Side-chain edits to a minibinder against Yarrowia lipolytica translationally-controlled tumor protein homolog

A helical surface that mixes lysines with nonpolar side chains poses a chemical problem: a binder must cover the greasy parts without stranding the neighboring charges away from water. The site considered here, on the translationally-controlled tumor protein homolog of Yarrowia lipolytica, was such a surface. All structures and binding outcomes described below were computed, and none was measured.

Target sequence: MIIFKDVISNDEMCSDAFEPKVVDNVVYEVDCTMIQVAEGDVDIGANPSAEDAEEGVDSDVQTVNNVVHSFRLQSTGFDKKSYLTYLKGYMKSIKNYLAENKPEEVENFEKGAQAYAKKIVANFKDFDFYTGESMDPDGMVALLNYREDGTTPYLIFWKHGIKEEKI

Starting 85-residue minibinder: SRRGMSRREAVEEAARELLEDARELPRFVYEYYRGPHSLEEQYEGVLFYIDVMTWPYELTRRELEEVVRRVAERIYRLLEELFRQ

Co-folded model of the target and the binder:
């Protein structure tokens, strides 16, 4: 199994088990599914005795994105200004990483990320945002959108901000 | 940064790239500055937008202001065209 780690935070963001696809030579796109998970005792009533066993309780069952759940990605919020402020700092950090470790990729990253960022800004309302588990303020923020069918969620990770680790 | 590029070349190329998608700056300014903003706040917002959208050039404030100067007439004409409809 290959774990996709954030080069900045070292957070585990995704893996090859979720079949990431390279898009525009600048991101991984990962199709997701919605799953139900239990977060503890299913009882929301005042009496957790055996009498509550027959009462269906949805308070302890949540529908979640499978990738978000599996990697404990953390929901976060942005407006357009705060996102652009974050993104400028992030892109500079990845450029510096590439200049030191993969200098042949710097030009492709700069052009591809600039073009993709314009698409994000133009469609800003369509995206939700997730940090890695550590919530590192300088780390990658993954984006969530829906495919054109309106029902298939997908996550977007910056390809050049990922390091692969075999486990 | 763009390797081997002079600062003059960086400003020129940033202005050219901004103008390839020139309708977005007027739309951004309109959306971002809806509400009571001073002229100074509006100008700072324009510089901020340009700085982010031309990030590979790592422009200084002085260079960003030069980009604004180079594109201002074209942006003005695009705003007129956009709002004529």
């Amino acid at each position: 199994m290959i774990i996709f780690k954030d080069v900045i935070s070292n957070d585990e963001m995704c893996s090859d088990a979720f079949e990431p696809k390279v898009v525009d030579n600048v991101v991984y796109e990962v199709d997701c599914t919605m799953i139900q998970v239990a977060e503890g005792d299913v009882d929301i009533g005042a009496n957790p005795s055996a009498e509550d066993a027959e009462e269906g309780v949805d308070s302890d069952v949540q529908t979640v994105n499978n990738v978000v759940h599996s990697f404990r990605l953390q929901s976060t919020g942005f407006d357009k200004k705060s996102y652009l402020t974050y993104l400028k700092g992030y892109m500079k950090s990845i450029k510096n990483y590439l200049a030191e470790n993969k200098p042949e990729e710097v030009e492709n990253f700069e052009k591809g990320a600039q073009a993709y960022a314009k698409k994000i800004v133009a469609n800003f309302k369509d995206f939700d945002f997730y940090t890695g588990e550590s919530m590192d303020p300088d780390g990658m923020v993954a984006l969530l959108n829906y495919r054109e069918d309106g029902t298939t969620p997908y996550l977007i990770f910056w390809k050049h901000g990922i390091k692969e680790e075999k486990i | 940064s763009r390797r081997g590029m002079s600062r003059r070349e960086a400003v020129e190329e940033a202005a050219r790239e901004l103008l390839e998608d020139a309708r977005e700056l007027p739309r951004f300014v309109y959306e971002y500055y809806r509400g009571p903003h001073s002229l100074e706040e509006q100008y700072e917002g324009v510089l901020f937008y340009i700085d982010v959208m031309t990030w590979p050039y790592e422009l200084t404030r002085r260079e960003l202001e030069e980009v604004v100067r180079r594109v201002a007439e074209r942006i003005y004409r695009l705003l007129e065209e956009l709002f004529r409809q």

The starting model met the target mainly through the binder's second helix, with further contacts from its first helix and loops. Each variant was built on, and compared with, the working design, meaning the best design up to that point. All edits were to the binder.

The first variant combined W55F and L82E. W55, in the second helix, lay against target M91, K95, F109 and E110, while L82, in the third, had no persistent target contact. Predicted affinity was essentially unchanged, and neither edit was kept. F55 reached the same four residues and E82 stayed off the interface, suggesting that a smaller aromatic ring could cover this patch.

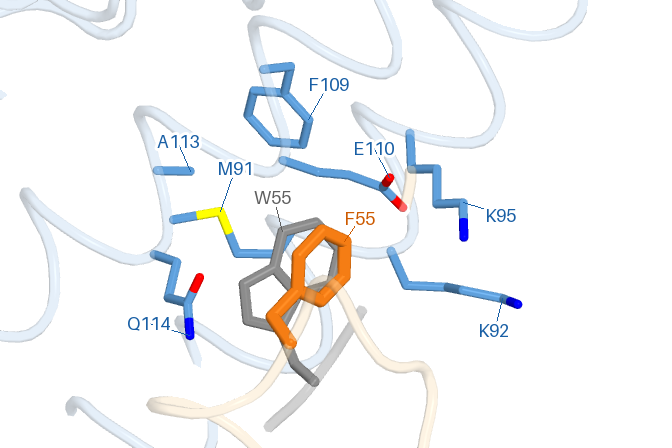
W55F beside target M91, K95, F109 and E110, with the old side chain in gray, the new one in orange and target residues in blue. Throughout, dashed lines are the polar contacts of just the one model drawn; the text follows the consensus of the predictions, so the two can differ.

V52K and M53R altered neighbors in the second helix. V52 had touched target L84, and M53 had rested against target K118 and V121 while its backbone hydrogen-bonded to Q114. The pair was predicted to impair binding and was discarded. No reliable bound arrangement emerged. Trading nonpolar side chains for positive charges beside a lysine-rich surface probably cost packing and added repulsion, although the two edits were not separated.

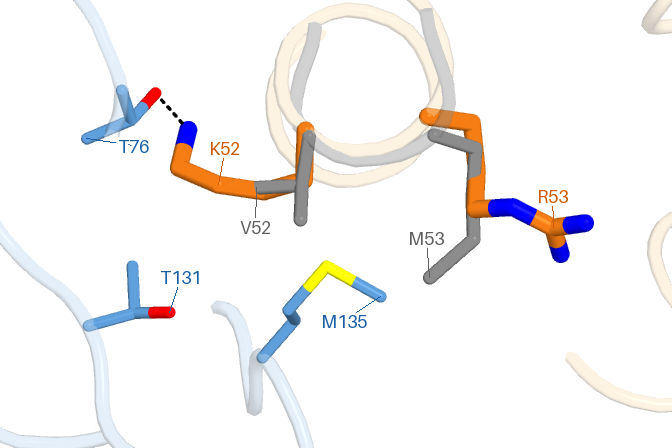
V52K and M53R, with the old binder overlaid on the new pose and target T76, T131 and M135 drawn.

S1H changed the binder's first residue, whose backbone formed a hydrogen bond with target E110. The calculation showed no real preference, so serine stayed. H1 made the same bond, as might be expected of an interaction that did not involve the side chain.

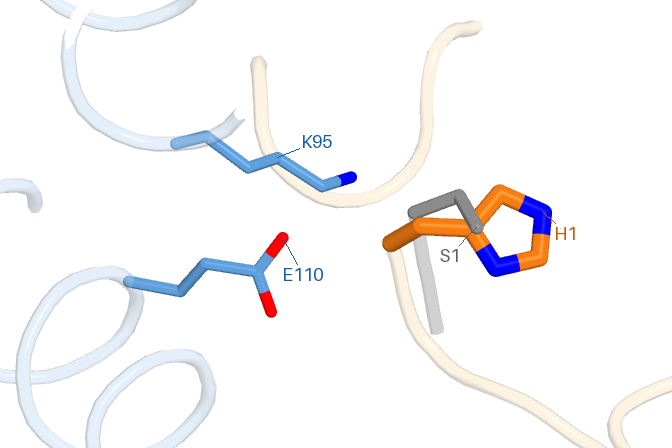
S1H with target K95 and E110.

F48A was then paired with W55F. F48, in the second helix, had contacted target K81, L84 and T85, and W55 had covered the patch around target M91. Predicted affinity rose sharply, and both edits entered the working design. A48 only grazed the phenylalanine's former partners, F55 met target K88, M91, K92, K95 and E110, and binder Y49 gained contact with target L84 and V121. Because W55F had made little difference alongside L82E, removing bulk at position 48 plausibly let the helix seat better, though the two edits may have cooperated.

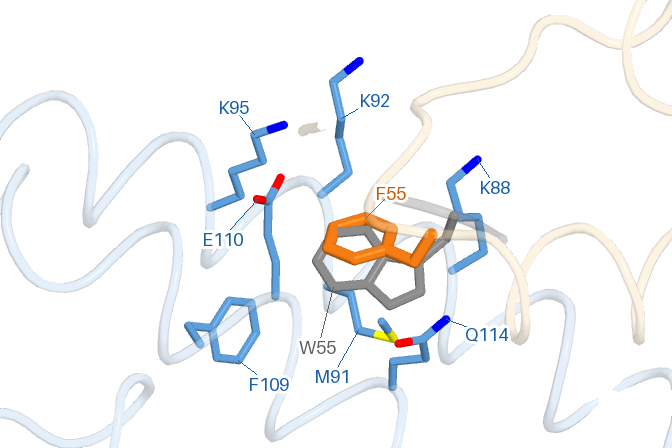
W55F among target K88, M91, K92, K95, F109 and E110.

The next variant carried D21E and P56E. D21, in the first helix, lay against target K118 and formed a salt bridge with it, while P56 touched target E110 and Q114. This variant underperformed in silico and was set aside. E21 preserved the bridge, but E56 scarcely reached either partner, and binder M53 lost its backbone hydrogen bond to target Q114. A flexible acid near target E110 may have been a poor substitute for the compact proline ring, but D21E could also have contributed.

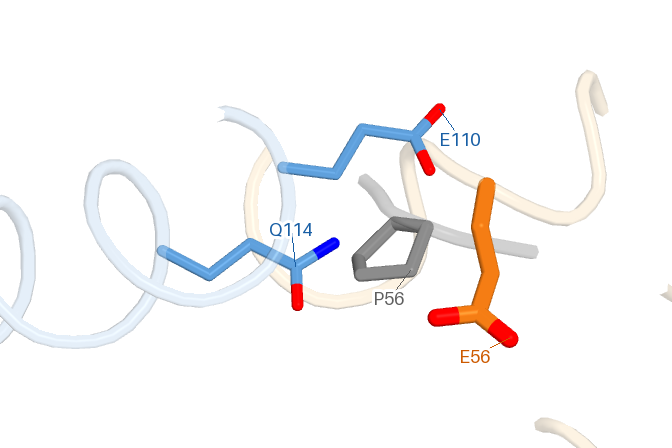
P56E with target E110 and Q114.

S1I and F55Y were introduced together. By then S1 had no lasting target contact, whereas F55 sat among target K88, M91, K92, K95 and E110. The calculation strongly disfavored the variant, and it was dropped. The binder could not be placed with confidence, leaving no contacts to interpret. One possibility was that the tyrosine hydroxyl found neither room nor a bonding partner, although an effect of S1I was not excluded.

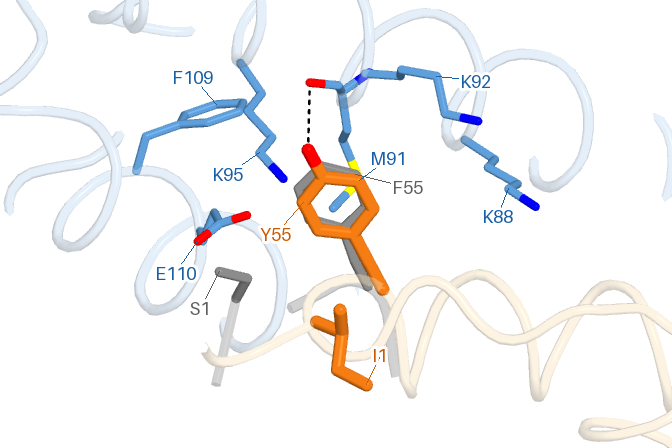
F55Y and S1I, with target K88, M91, K92, K95, F109 and E110 drawn.

P26A and Y43F changed positions in the first and second helices, neither in steady contact with the target. Together they were predicted to improve binding, and both were carried forward. The new residues also stayed off the interface, so contacts did not explain the gain. Alanine generally suits a helix better than proline, and an effect on the binder's own fold was conceivable.

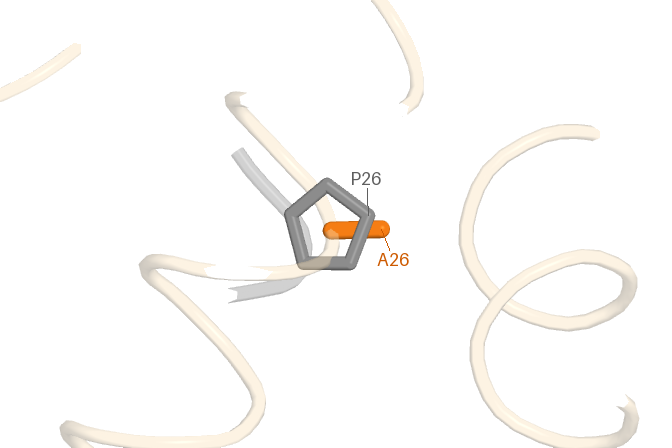
P26A, with no target residue near enough to be drawn.

E17Y replaced a first-helix glutamate that only brushed target Q114. Predicted affinity held about level, and E17 was retained. The tyrosine lay against Q114, and binder R3 gained a salt bridge to target E107, but binder R2 approached the like-charged target K111. These changes may have been minor or may have offset one another.

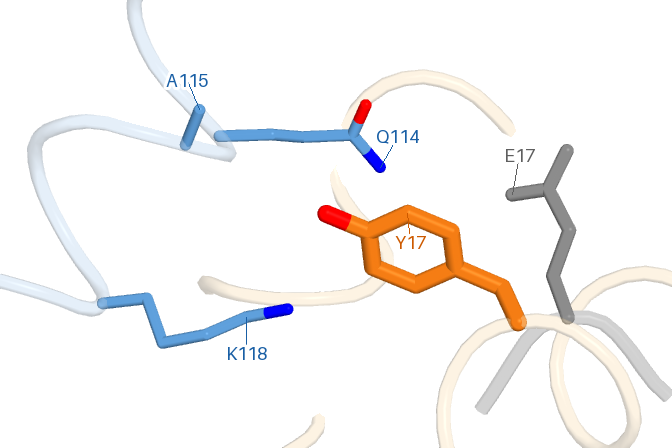
E17Y with target Q114, A115 and K118.

E31D and E44D shortened two acids. E31, in the first helix, formed a salt bridge with target K80, and E44, in the second, was marginally in reach of target K81. The variant performed much like the working design in silico and was not adopted. Both aspartates made only glancing contact with those lysines, implying that the K80 bridge contributed little, as is common for ion pairs exposed to water.

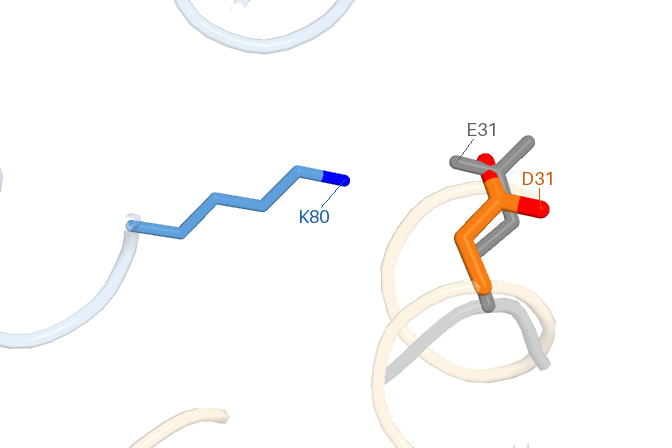
E31D with target K80.

D51E lengthened a second-helix acid that rested on target K88 and paired with its charge. Predicted affinity rose slightly, and the edit joined the working design. E51 still lay along K88 but now formed its salt bridge with target K92, probably helped by the extra methylene. Binder E17 gained bonds to target Q114 and K118, and binder V52 reached target L87, while some packing against target A117 and V121 was lost.

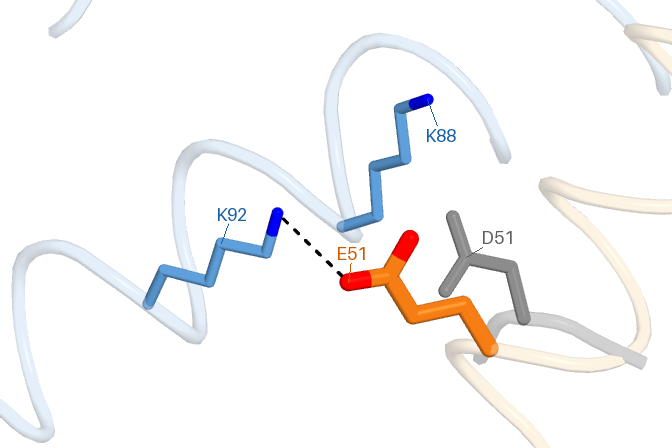
D51E with target K88 and K92.

F55L was combined with E58D. F55 contacted target M91, K92, K95, F109 and E110, and the loop residue E58 bridged to target K95 while lying against the like-charged E110. The result was expected to be a much weaker binder and was rejected. D58 kept the bridge, but L55 touched only M91 and E110. Leucine probably filled the patch less completely than a flat ring, though the shorter acid may have shared responsibility.

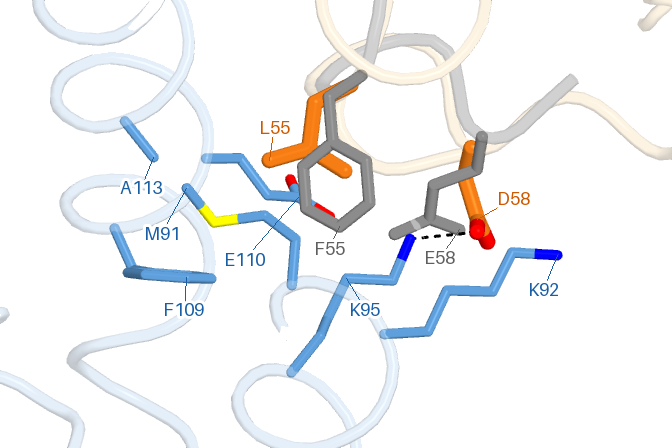
F55L and E58D with target M91, K92, K95, F109 and E110.

Y32F removed the hydroxyl from a first-helix ring that leaned on target K81. The edit was predicted to leave binding about the same, and tyrosine remained. F32 kept the K81 contact, which suggested that the ring alone was enough to make it.

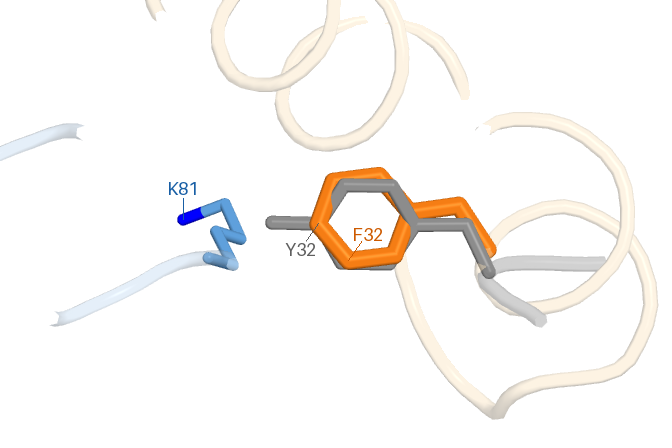
Y32F with target K81.

E44K and F55K introduced two lysines. E44 had no consistent target partner, while F55 occupied the patch around target M91 and F109. Predicted affinity fell steeply, and the working design stood. The modelled complex was too uncertain for contacts to be assigned. A likely cause was the exchange of a nonpolar ring for a positive charge near target K92 and K95, perhaps compounded by the charge reversal at position 44.

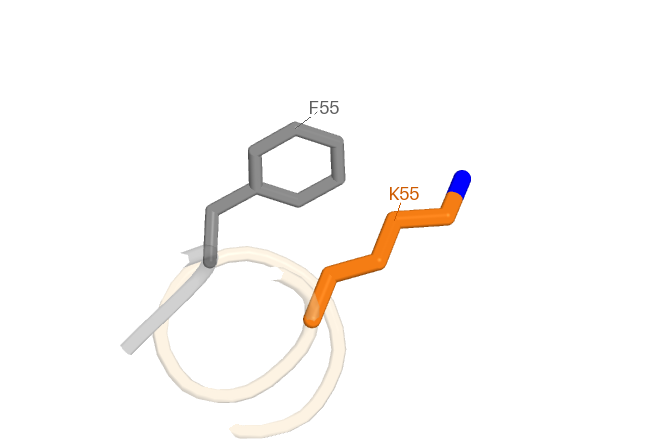
F55K, with the old binder overlaid on the new pose and no target residue near enough to be drawn.

F43Y and F55W restored two starting residues. F43 lay off the interface, and F55 touched target M91, K92, K95, F109 and E110. The variant was disfavored by the calculation and was not kept. Y43 remained out of contact. W55 reached target Q114 and hydrogen-bonded to the E110 backbone, but it lost K92, and the bridge from binder E51 to that lysine disappeared. The larger ring may have disturbed the local fit, although undoing Y43F, part of an earlier favored pair, could also have mattered.

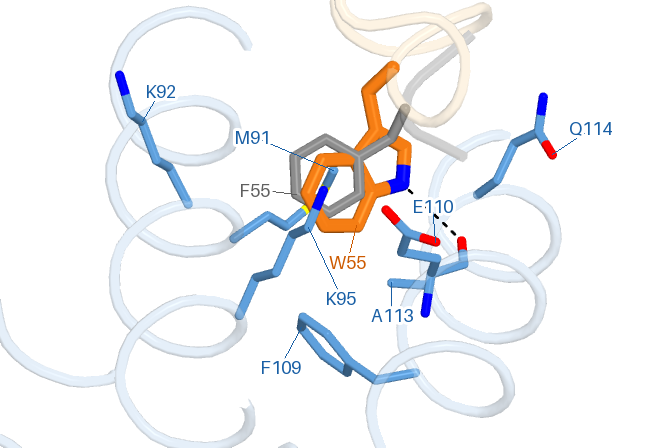
F55W with target M91, K92, K95, F109, E110 and Q114.

F55D and P56E placed acids side by side. F55 had covered the patch around target M91 and F109, and P56 had met target E110, K111 and Q114. This variant underperformed by a wide margin in silico and was discarded. The binder shifted on the target. D55 touched M91 and formed a salt bridge with K95, but both new acids lay near E110. Repulsion and lost nonpolar contact probably outweighed the new ion pair.

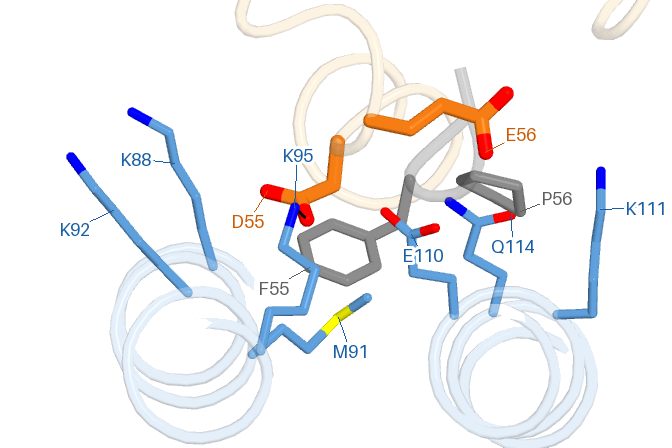
F55D and P56E with target M91, K95, E110, K111 and Q114.

A48Y replaced an alanine that now sat against target L84 and K88. The edit was predicted to impair binding severely, so alanine was retained. Y48 contacted target L84, T85 and K88, but binder V52 lost target L87 and M91, and binder E17 lost its bridge to target K118. As a single edit, it supported the inference that a bulky ring here kept the neighboring helix surface from settling onto the target.

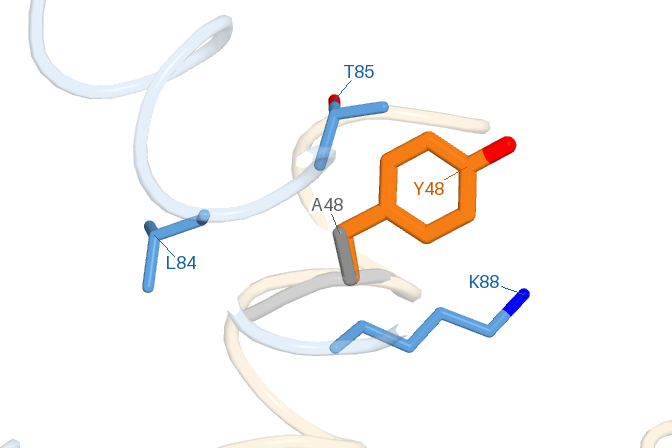
A48Y with target L84, T85 and K88.

The best design overall carried P26A, Y43F, F48A, D51E and W55F. It was expected to be a much stronger binder than the starting design, and its interface was modelled with confidence.

Final sequence: SRRGMSRREAVEEAARELLEDARELARFVYEYYRGPHSLEEQFEGVLAYIEVMTFPYELTRRELEEVVRRVAERIYRLLEELFRQ

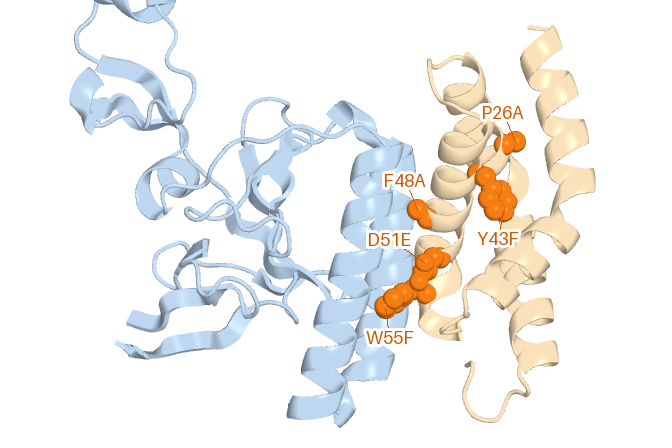
The whole final complex, with the target in pale blue, the binder in pale orange and side chains that differ from the start as orange spheres.

The predictions favored a closely seated, largely nonpolar helix face. On the binder, this meant a small residue at position 48, Y49 against target L84, V52 against target L84, L87, K88 and M91, M53 against target K118 and V121, and a compact P56 beside target E110 and Q114. Phenylalanine was the best-supported choice at position 55, facing target M91 and F109, although every edit there came with a second change. Around this core, binder acids E17 and D21 paired with target K118, E51 with K92, and E58 with K95, and glutamate was slightly favored over aspartate at position 51. The calculations argued most directly against bulk at position 48. Through paired edits, they also argued against positive charges at 52 and 53, an acid at 56, and leucine, tyrosine or a charged side chain at 55.